# Designing a minibinder against an archaeal NusA-like factor

How can a small protein grip a surface where greasy side chains lie among charges of both signs? This site on the archaeal NusA-like transcription termination signal-binding factor mixes leucine and valine with acidic and basic residues and exposed backbone. Our starting binder has 63 residues in three helices.

Target: MVRIKLDTDSLRFVGLFESVTGARVKDCIVGNNKIIFVVEEGQAGLAIGRRGSNIVALQNKLNKKVEVIEFSQDPVKFASNIFHPAKLGRSYVSTDSSGNSILHLSPESDKGLVKSKFKYATQLIKRYHNITIVRLT

Starting binder: SEEEEEKEFVRLLKERLERLAKWGVSREEAERLIDRKLEEANGETGKIREELRKFVKELFAAQ

Folding the sequences together gives this model.
Amino acid sequence: MVRIKLDTDSLRFVGLFESVTGARVKDCIVGNNKIIFVVEEGQAGLAIGRRGSNIVALQNKLNKKVEVIEFSQDPVKFASNIFHPAKLGRSYVSTDSSGNSILHLSPESDKGLVKSKFKYATQLIKRYHNITIVRLT
Amino acid sequence: SEEEEEKEFVRLLKERLERLAKWGVSREEAERLIDRKLEEANGETGKIREELRKFVKELFAAQ
């Protein structure tokens, strides 16, 4: 008999996050060591709180590291938000002859951090944007 | 139990859908959330999907 596995915990974490912070959450991703909250555009300051007070409160309640990523309707800006504090240089979207949307990312700082997050960032970007291919140049 | 976890999932997702509707999220975006959450599931989710689709239809009709 195949057991149905439902991600009820992510819904509980979103509810708690919104209760503690007042910030609007778009989604959360539960990792091995941390929980990642994708917050709506403009909500990062409210989510973090003064001097990080909301993040501290959430980490204490959840007993896990908490990371906040601000959503953006602009995939270039969203990528920049994911890779913070690493800096991205000239980044842009193009369309190939097959109709694929390609997001081109050009790291300027912390290239090791960018490379280590690249697979994870690609999954996030594709989850929320019509981007077929993410290239690191 | 499995049954209790499923009921809790549905309850929590309905609460989330109600908040999204209140915040002015479109019906299409609400339905995409349902699809995403059920795509992550292992196993047959057809009955849950139908129940949630009906809920969203009624929720947005009341707006």
């Amino acid at each position: 008999m195949v057991r149905i596995k439902l991600d009820t915990d992510s819904l509980r974490f979103v509810g708690l996050f919104e209760s503690v912070t007042g910030a609007r959450v778009k989604d959360c991703i539960v990792g091995n060591n941390k929980i990642i909250f994708v917050v709506e555009e403009g909500q990062a300051g409210l989510a973090i709180g003064r001097r990080g007070s909301n993040i501290v409160a959430l980490q204490n309640k959840l007993n896990k590291k908490v990371e906040v990523i601000e959503f953006s309707q602009d995939p270039v800006k969203f990528a920049s938000n994911i890779f913070h504090p690493a800096k991205l240089g000239r980044s842009y979207v193009s369309t190939d002859s097959s109709g694929n949307s390609i997001l081109h990312l050009s790291p300027e700082s912390d290239k090791g951090l960018v490379k280590s997050k690249f697979k994870y960032a690609t999954q996030l970007i594709k989850r929320y944007h019509n981007i077929t291919i993410v290239r690191l140049t | 139990s499995e049954e209790e976890e499923e009921k809790e999932f549905v309850r929590l997702l309905k609460e989330r859908l109600e908040r999204l509707a209140k915040w002015g999220v479109s019906r299409e975006e609400a339905e995409r959330l349902i699809d995403r959450k059920l795509e992550e599931a292992n196993g047959e989710t057809g009955k849950i999907r139908e129940e949630l689709r009906k809920f969203v239809k009624e929720l947005f009709a009341a707006q």

All structures and binding effects here are computed, not measured, and reflect a prediction model's judgment of the interface.

## Candidate 1

Q: What do Leu12Gln and Lys37Leu do to the starting binder?

A: They make it far less likely to bind, by the model, with no reliable pose. Binder Leu12 originally packs against target Leu11, while Lys37 hydrogen-bonds to target Ser10 and pairs with Asp27. Either change in polarity could be responsible.

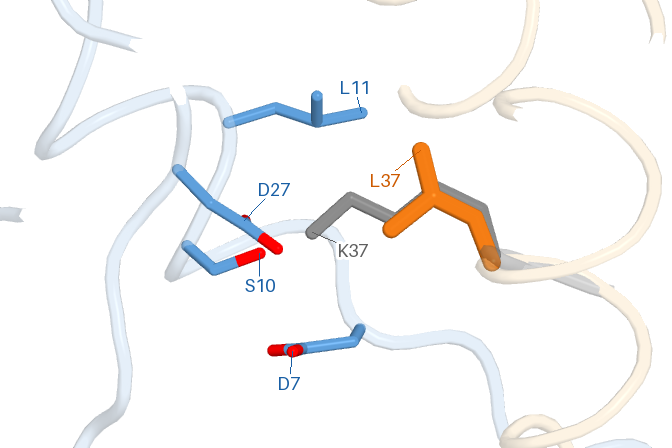
Lys37Leu overlaid on the earlier pose near target Ser10 and Asp27, with the old side chain gray, the new orange and target residues blue. Only one of the repeated predictions is pictured each time, with dashes for its possible hydrogen bonds; a bond that most other predictions lack is treated as absent in the text.

## Candidate 2

Q: How does Ala41Trp, in a binder loop, fare?

A: It is computed to be strongly unfavorable, leaving the pose uncertain. Alanine only grazes target Lys5 and Leu6, and there may be no room for tryptophan.

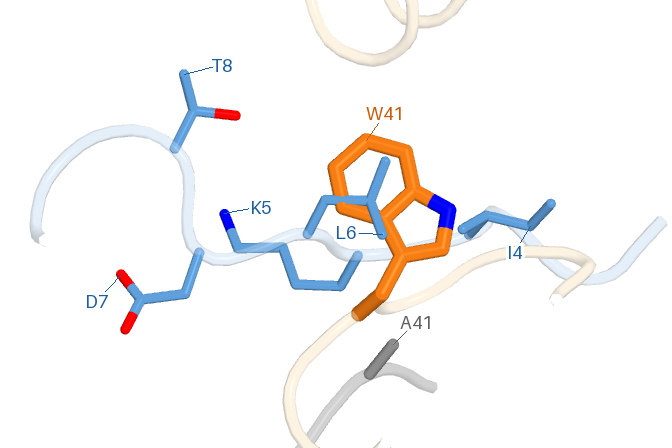
Ala41Trp overlaid on the earlier pose beside target Lys5 and Leu6.

## Candidate 3

Q: What follows from Arg36Lys in helix 2?

A: Predicted binding is about unchanged. Arginine pairs with target Asp27 but lies against like-charged Arg127, whereas lysine merely brushes Asp27. Lost attraction and relieved repulsion may cancel. The starting design stays.

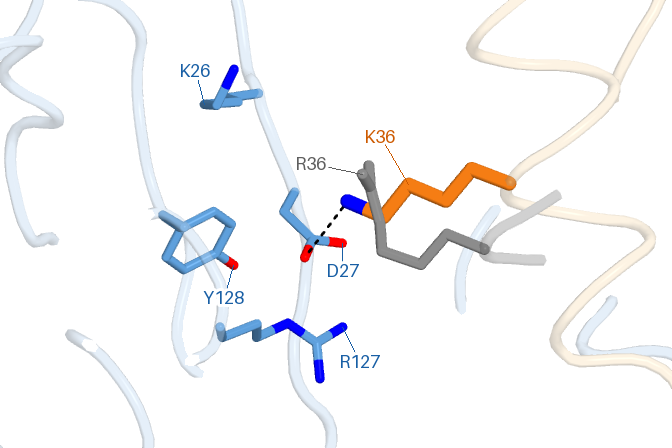
Arg36Lys near target Asp27 and Arg127.

## Candidate 4

Q: What about Phe9Glu with Leu12Arg in helix 1?

A: The pair is computed to be highly unfavorable, and no dependable pose emerges. Binder Phe9 lies against target Leu6, Asp7, Thr8 and Leu11, the last shared with binder Leu12. Charges probably suit this largely nonpolar patch poorly.

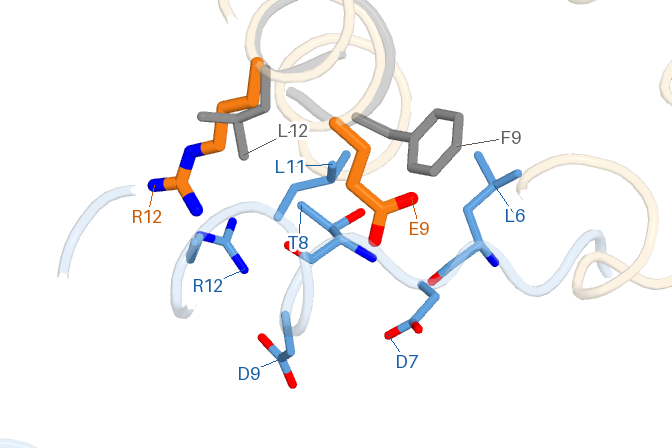
Phe9Glu and Leu12Arg overlaid on the earlier pose around target Leu6, Thr8 and Leu11.

## Candidate 5

Q: How does Phe9Gln do alone?

A: By the model, binding becomes much less likely, with no settled pose. Glutamine is uncharged, so losing the ring's packing against target Leu6 and Leu11 appears damaging in itself.

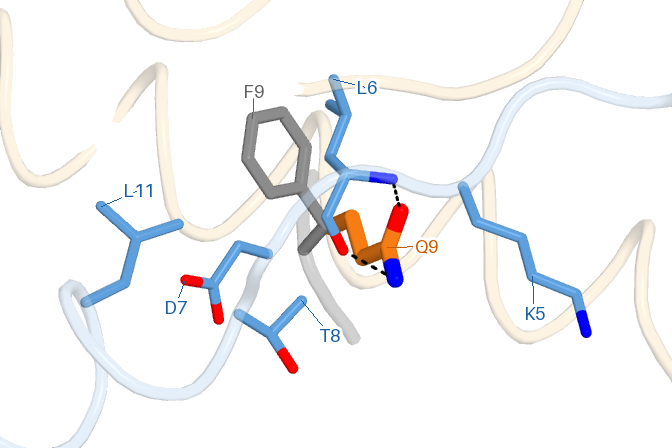
Phe9Gln near target Leu6 and Leu11.

## Candidate 6

Q: What happens with Arg16Leu and Trp23Lys, farther along helix 1?

A: The candidate is less likely to bind, by the model, and its placement is uncertain. Binder Arg16 packs against target Val14, pairs with Glu18 and hydrogen-bonds to the Val25 and Lys26 backbone; leucine cannot supply those polar links. Trp23 rests on target Arg24, which might repel a lysine.

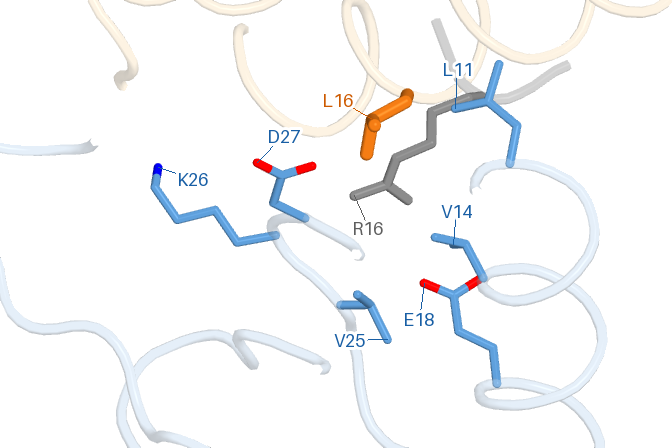
Arg16Leu near target Val14, Glu18, Val25 and Lys26.

## Candidate 7

Q: What is the effect of Phe9Leu with Leu12Met?

A: The computed effect is very unfavorable, without a trustworthy pose. Both side chains remain hydrophobic, suggesting that shape also matters around target Leu11, though their effects cannot be separated.

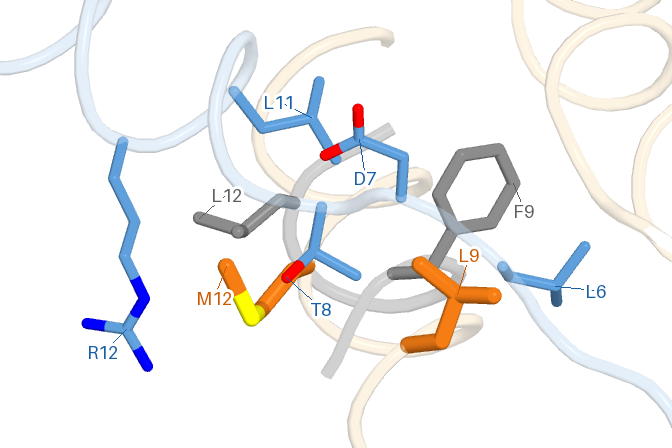
Phe9Leu and Leu12Met near target Leu6 and Leu11.

## Candidate 8

Q: How do Arg36Tyr and the loop replacements Ala41Ser and Glu44Asp fare?

A: Together they are computed to be favorable, giving the best design so far. Tyr36 gives up the salt bridge to target Asp27, but packs against Arg127 and Tyr128 and hydrogen-bonds to the Arg127 backbone without charge repulsion. Positions 41 and 44 still only skim the target, and binder Asn42 loses its backbone bond to target Lys5. Tyrosine is a plausible contributor, but is not tested alone.

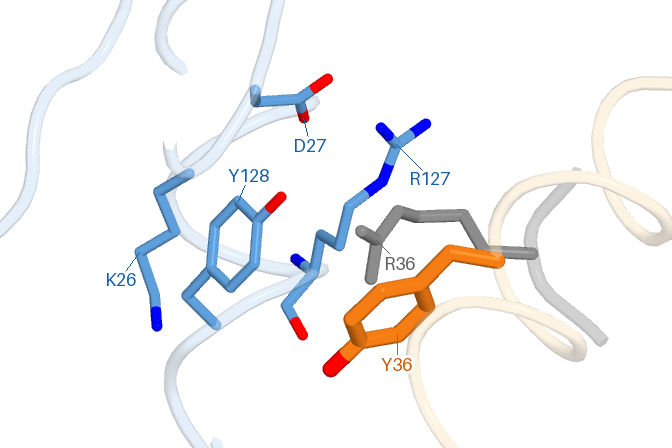
Arg36Tyr beside target Arg127 and Tyr128.

## Candidate 9

Q: What does Leu20Lys in helix 1 do?

A: The binder becomes far more likely to bind, by the model, and the replacement is kept. Leucine makes no lasting target contact. Lysine hydrogen-bonds to the target Val25 backbone and pairs with target Glu40, so its long, charged side chain apparently reaches partners that leucine cannot use.

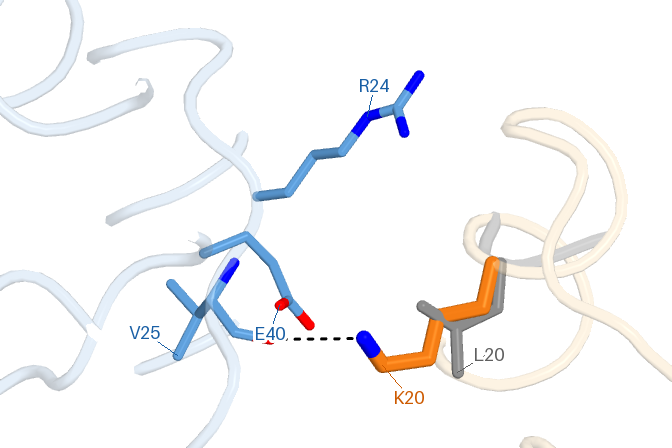
Leu20Lys near target Val25 and Glu40.

## Candidate 10

Q: What comes of Glu2Gln with Leu33Phe?

A: This combination is computed to be favorable and carries forward. Binder position 2 trades a salt bridge with target Arg3 for packing there and a hydrogen bond to the Ile4 backbone. Phe33, in helix 2, reaches target Leu11 and Asp27, where leucine has no stable contact. Binder Lys20 gains a bond to the target Lys26 backbone, while Arg16 loses its backbone bonds. Either replacement could explain the gain.

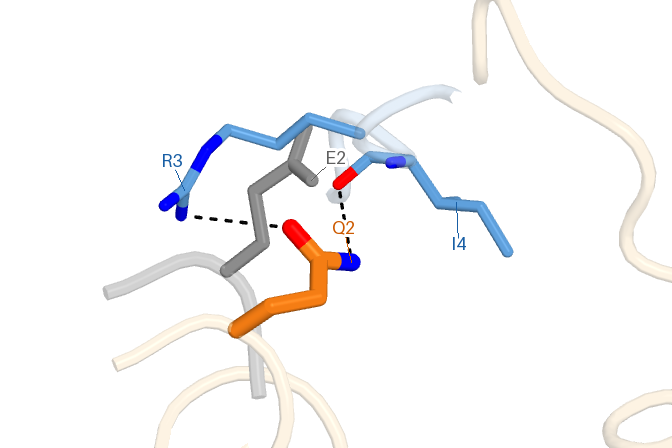
Glu2Gln beside target Arg3 and Ile4.

## Candidate 11

Q: How do Glu6Ile and Phe9Tyr compare with the best design so far?

A: The model sees little difference, so they are not adopted. Binder position 6 still packs against target Leu6, and Tyr9 keeps phenylalanine's contacts, suggesting that the patch tolerates another aromatic ring.

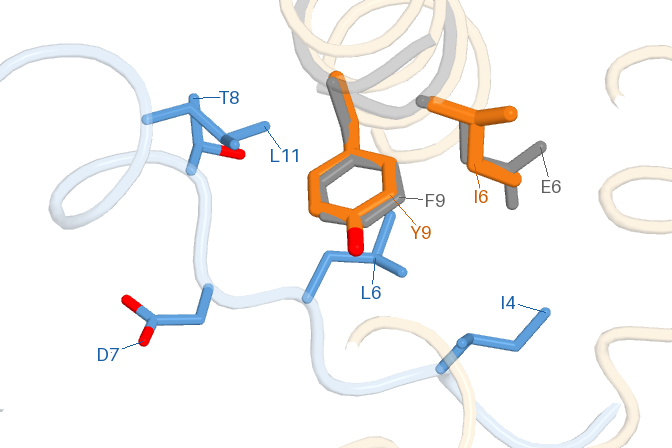
Glu6Ile and Phe9Tyr near target Leu6, Thr8 and Leu11.

## Candidate 12

Q: And Glu6Ile with Asn42Thr?

A: Binding is more likely, by the model, and both are retained. Ile6 offers target Leu6 a nonpolar partner. Asn42 only brushes target Lys5, whereas Thr42 forms a backbone-to-backbone hydrogen bond with it, as binder Ser41 loses its own bond there. Threonine may reposition the loop, but neither replacement is isolated.

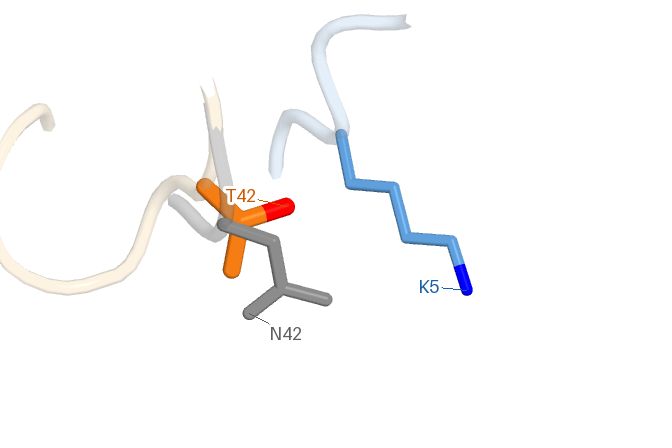
Asn42Thr beside target Lys5.

## Candidate 13

Q: What does Phe9Met do?

A: It is computed to be strongly unfavorable. Methionine still touches target Leu6, Thr8 and Leu11, but not Asp7. Binder Gln2, Trp23 and Phe33 also lose packing against target Ile4, Val25 and Leu11, respectively. A flat ring may seat the whole interface better than a flexible chain.

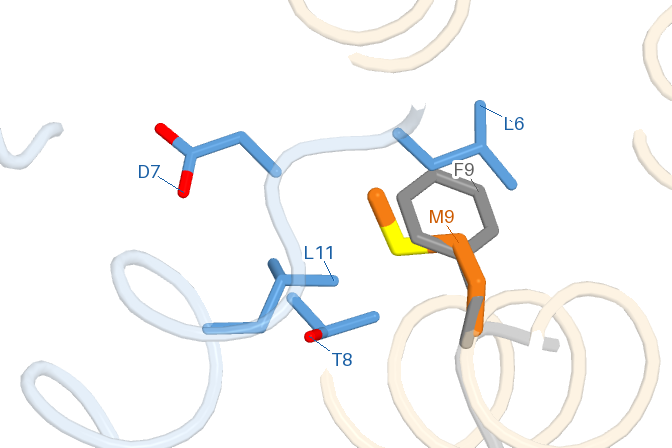
Phe9Met near target Leu6, Asp7, Thr8 and Leu11.

## Candidate 14

Q: How do Glu8Arg, Lys20Arg and Glu40Asp fare together?

A: The model rates this candidate less likely to bind. Binder position 8 exchanges a salt bridge with target Arg12 for packing on Thr8, bringing a positive charge near that arginine. Arg20 keeps the bond to the target Lys26 backbone, and Asp40 still pairs with target Arg127. Binder Gln2, Trp23 and Phe33 again shed packing, so the cause remains open.

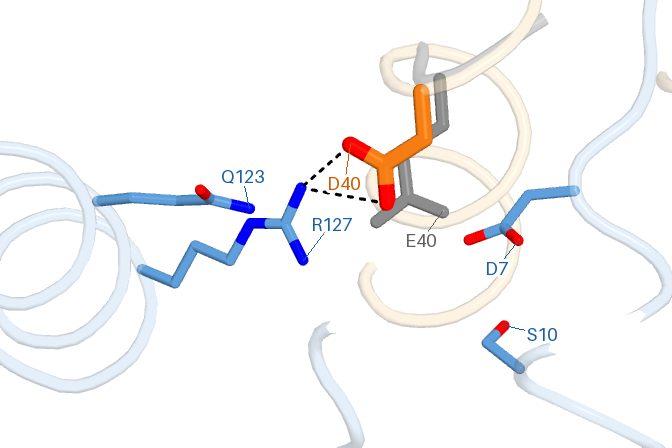
Glu40Asp near target Asp7 and Arg127.

## Candidate 15

Q: What results from Arg16Ser, Phe33Val and Glu40Arg?

A: The outcome is computed to be very unfavorable. Shorter Ser16 lets go of target Val14 and Glu18, and Val33 of Leu11 and Asp27. Binder Arg40 gains salt bridges to target Asp7 and Asp27 and a bond to the Cys28 backbone, but now faces Arg127 with like charge. The new links apparently cannot offset the losses.

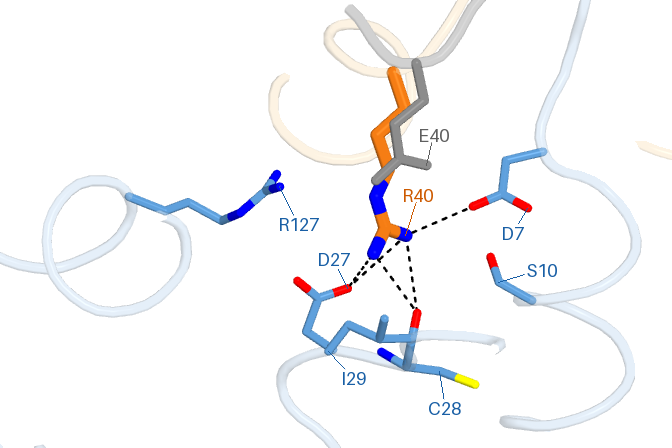
Glu40Arg among target Asp7, Asp27, Cys28 and Arg127.

## Candidate 16

Q: What happens with Leu13Asp and Ser41Gly?

A: Binding becomes far less likely, by the model, and the pose is unresolved. Aspartate puts a charge where binder Leu13 packs against target Leu11. Glycine may also loosen the loop, where serine lightly touches target Lys5 and Leu6.

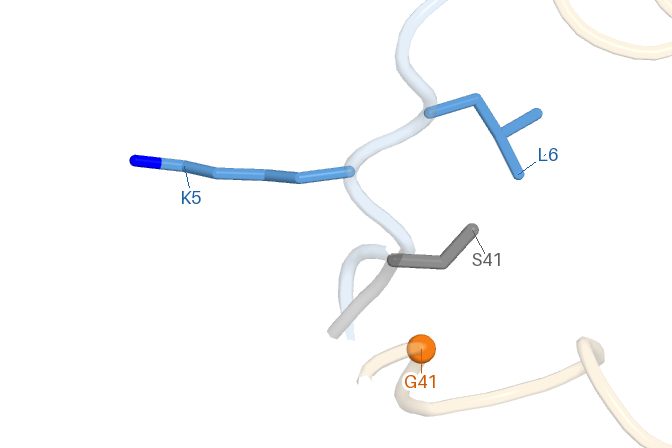
Ser41Gly overlaid on the earlier pose beside target Lys5 and Leu6.

## The resulting design

Candidate 12 is best overall, with a confidently predicted interface, and is far more likely to bind than the start, by the model. It carries Glu2Gln, Glu6Ile, Leu20Lys, Leu33Phe, Arg36Tyr, Ala41Ser, Asn42Thr and Glu44Asp.

Final binder: SQEEEIKEFVRLLKERLERKAKWGVSREEAERFIDYKLEESTGDTGKIREELRKFVKELFAAQ

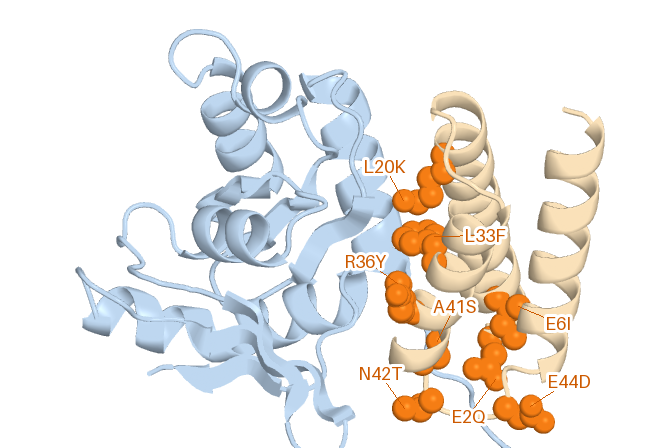
The final complex, with the target pale blue, the binder pale orange and side chains that differ from the start as orange spheres.

## What this target wants

The predictions favor a hydrophobic center over target Leu6 and Leu11, with an aromatic ring at binder position 9, leucines at 12 and 13, and probably Ile6 and Phe33 alongside. Lysine at binder position 20, reaching the target backbone at Val25 or Lys26, gives the clearest single gain.

Around this center, the favored design sets binder Arg16 against target Glu18, Trp23 against Arg24 and Val25, Lys37 against Asp27, Glu8 against Arg12, and Tyr36 and Glu40 against Arg127. Binder Gln2 and Thr42 bond to the target's N-terminal backbone. Evidence for these choices comes from combined replacements, so it is less certain.

The predictions argue against a nonaromatic residue at binder position 9 and a bulky one at 41. More tentatively, they disfavor polar or charged groups at 12 and 13, and shorter side chains at 16 and 33.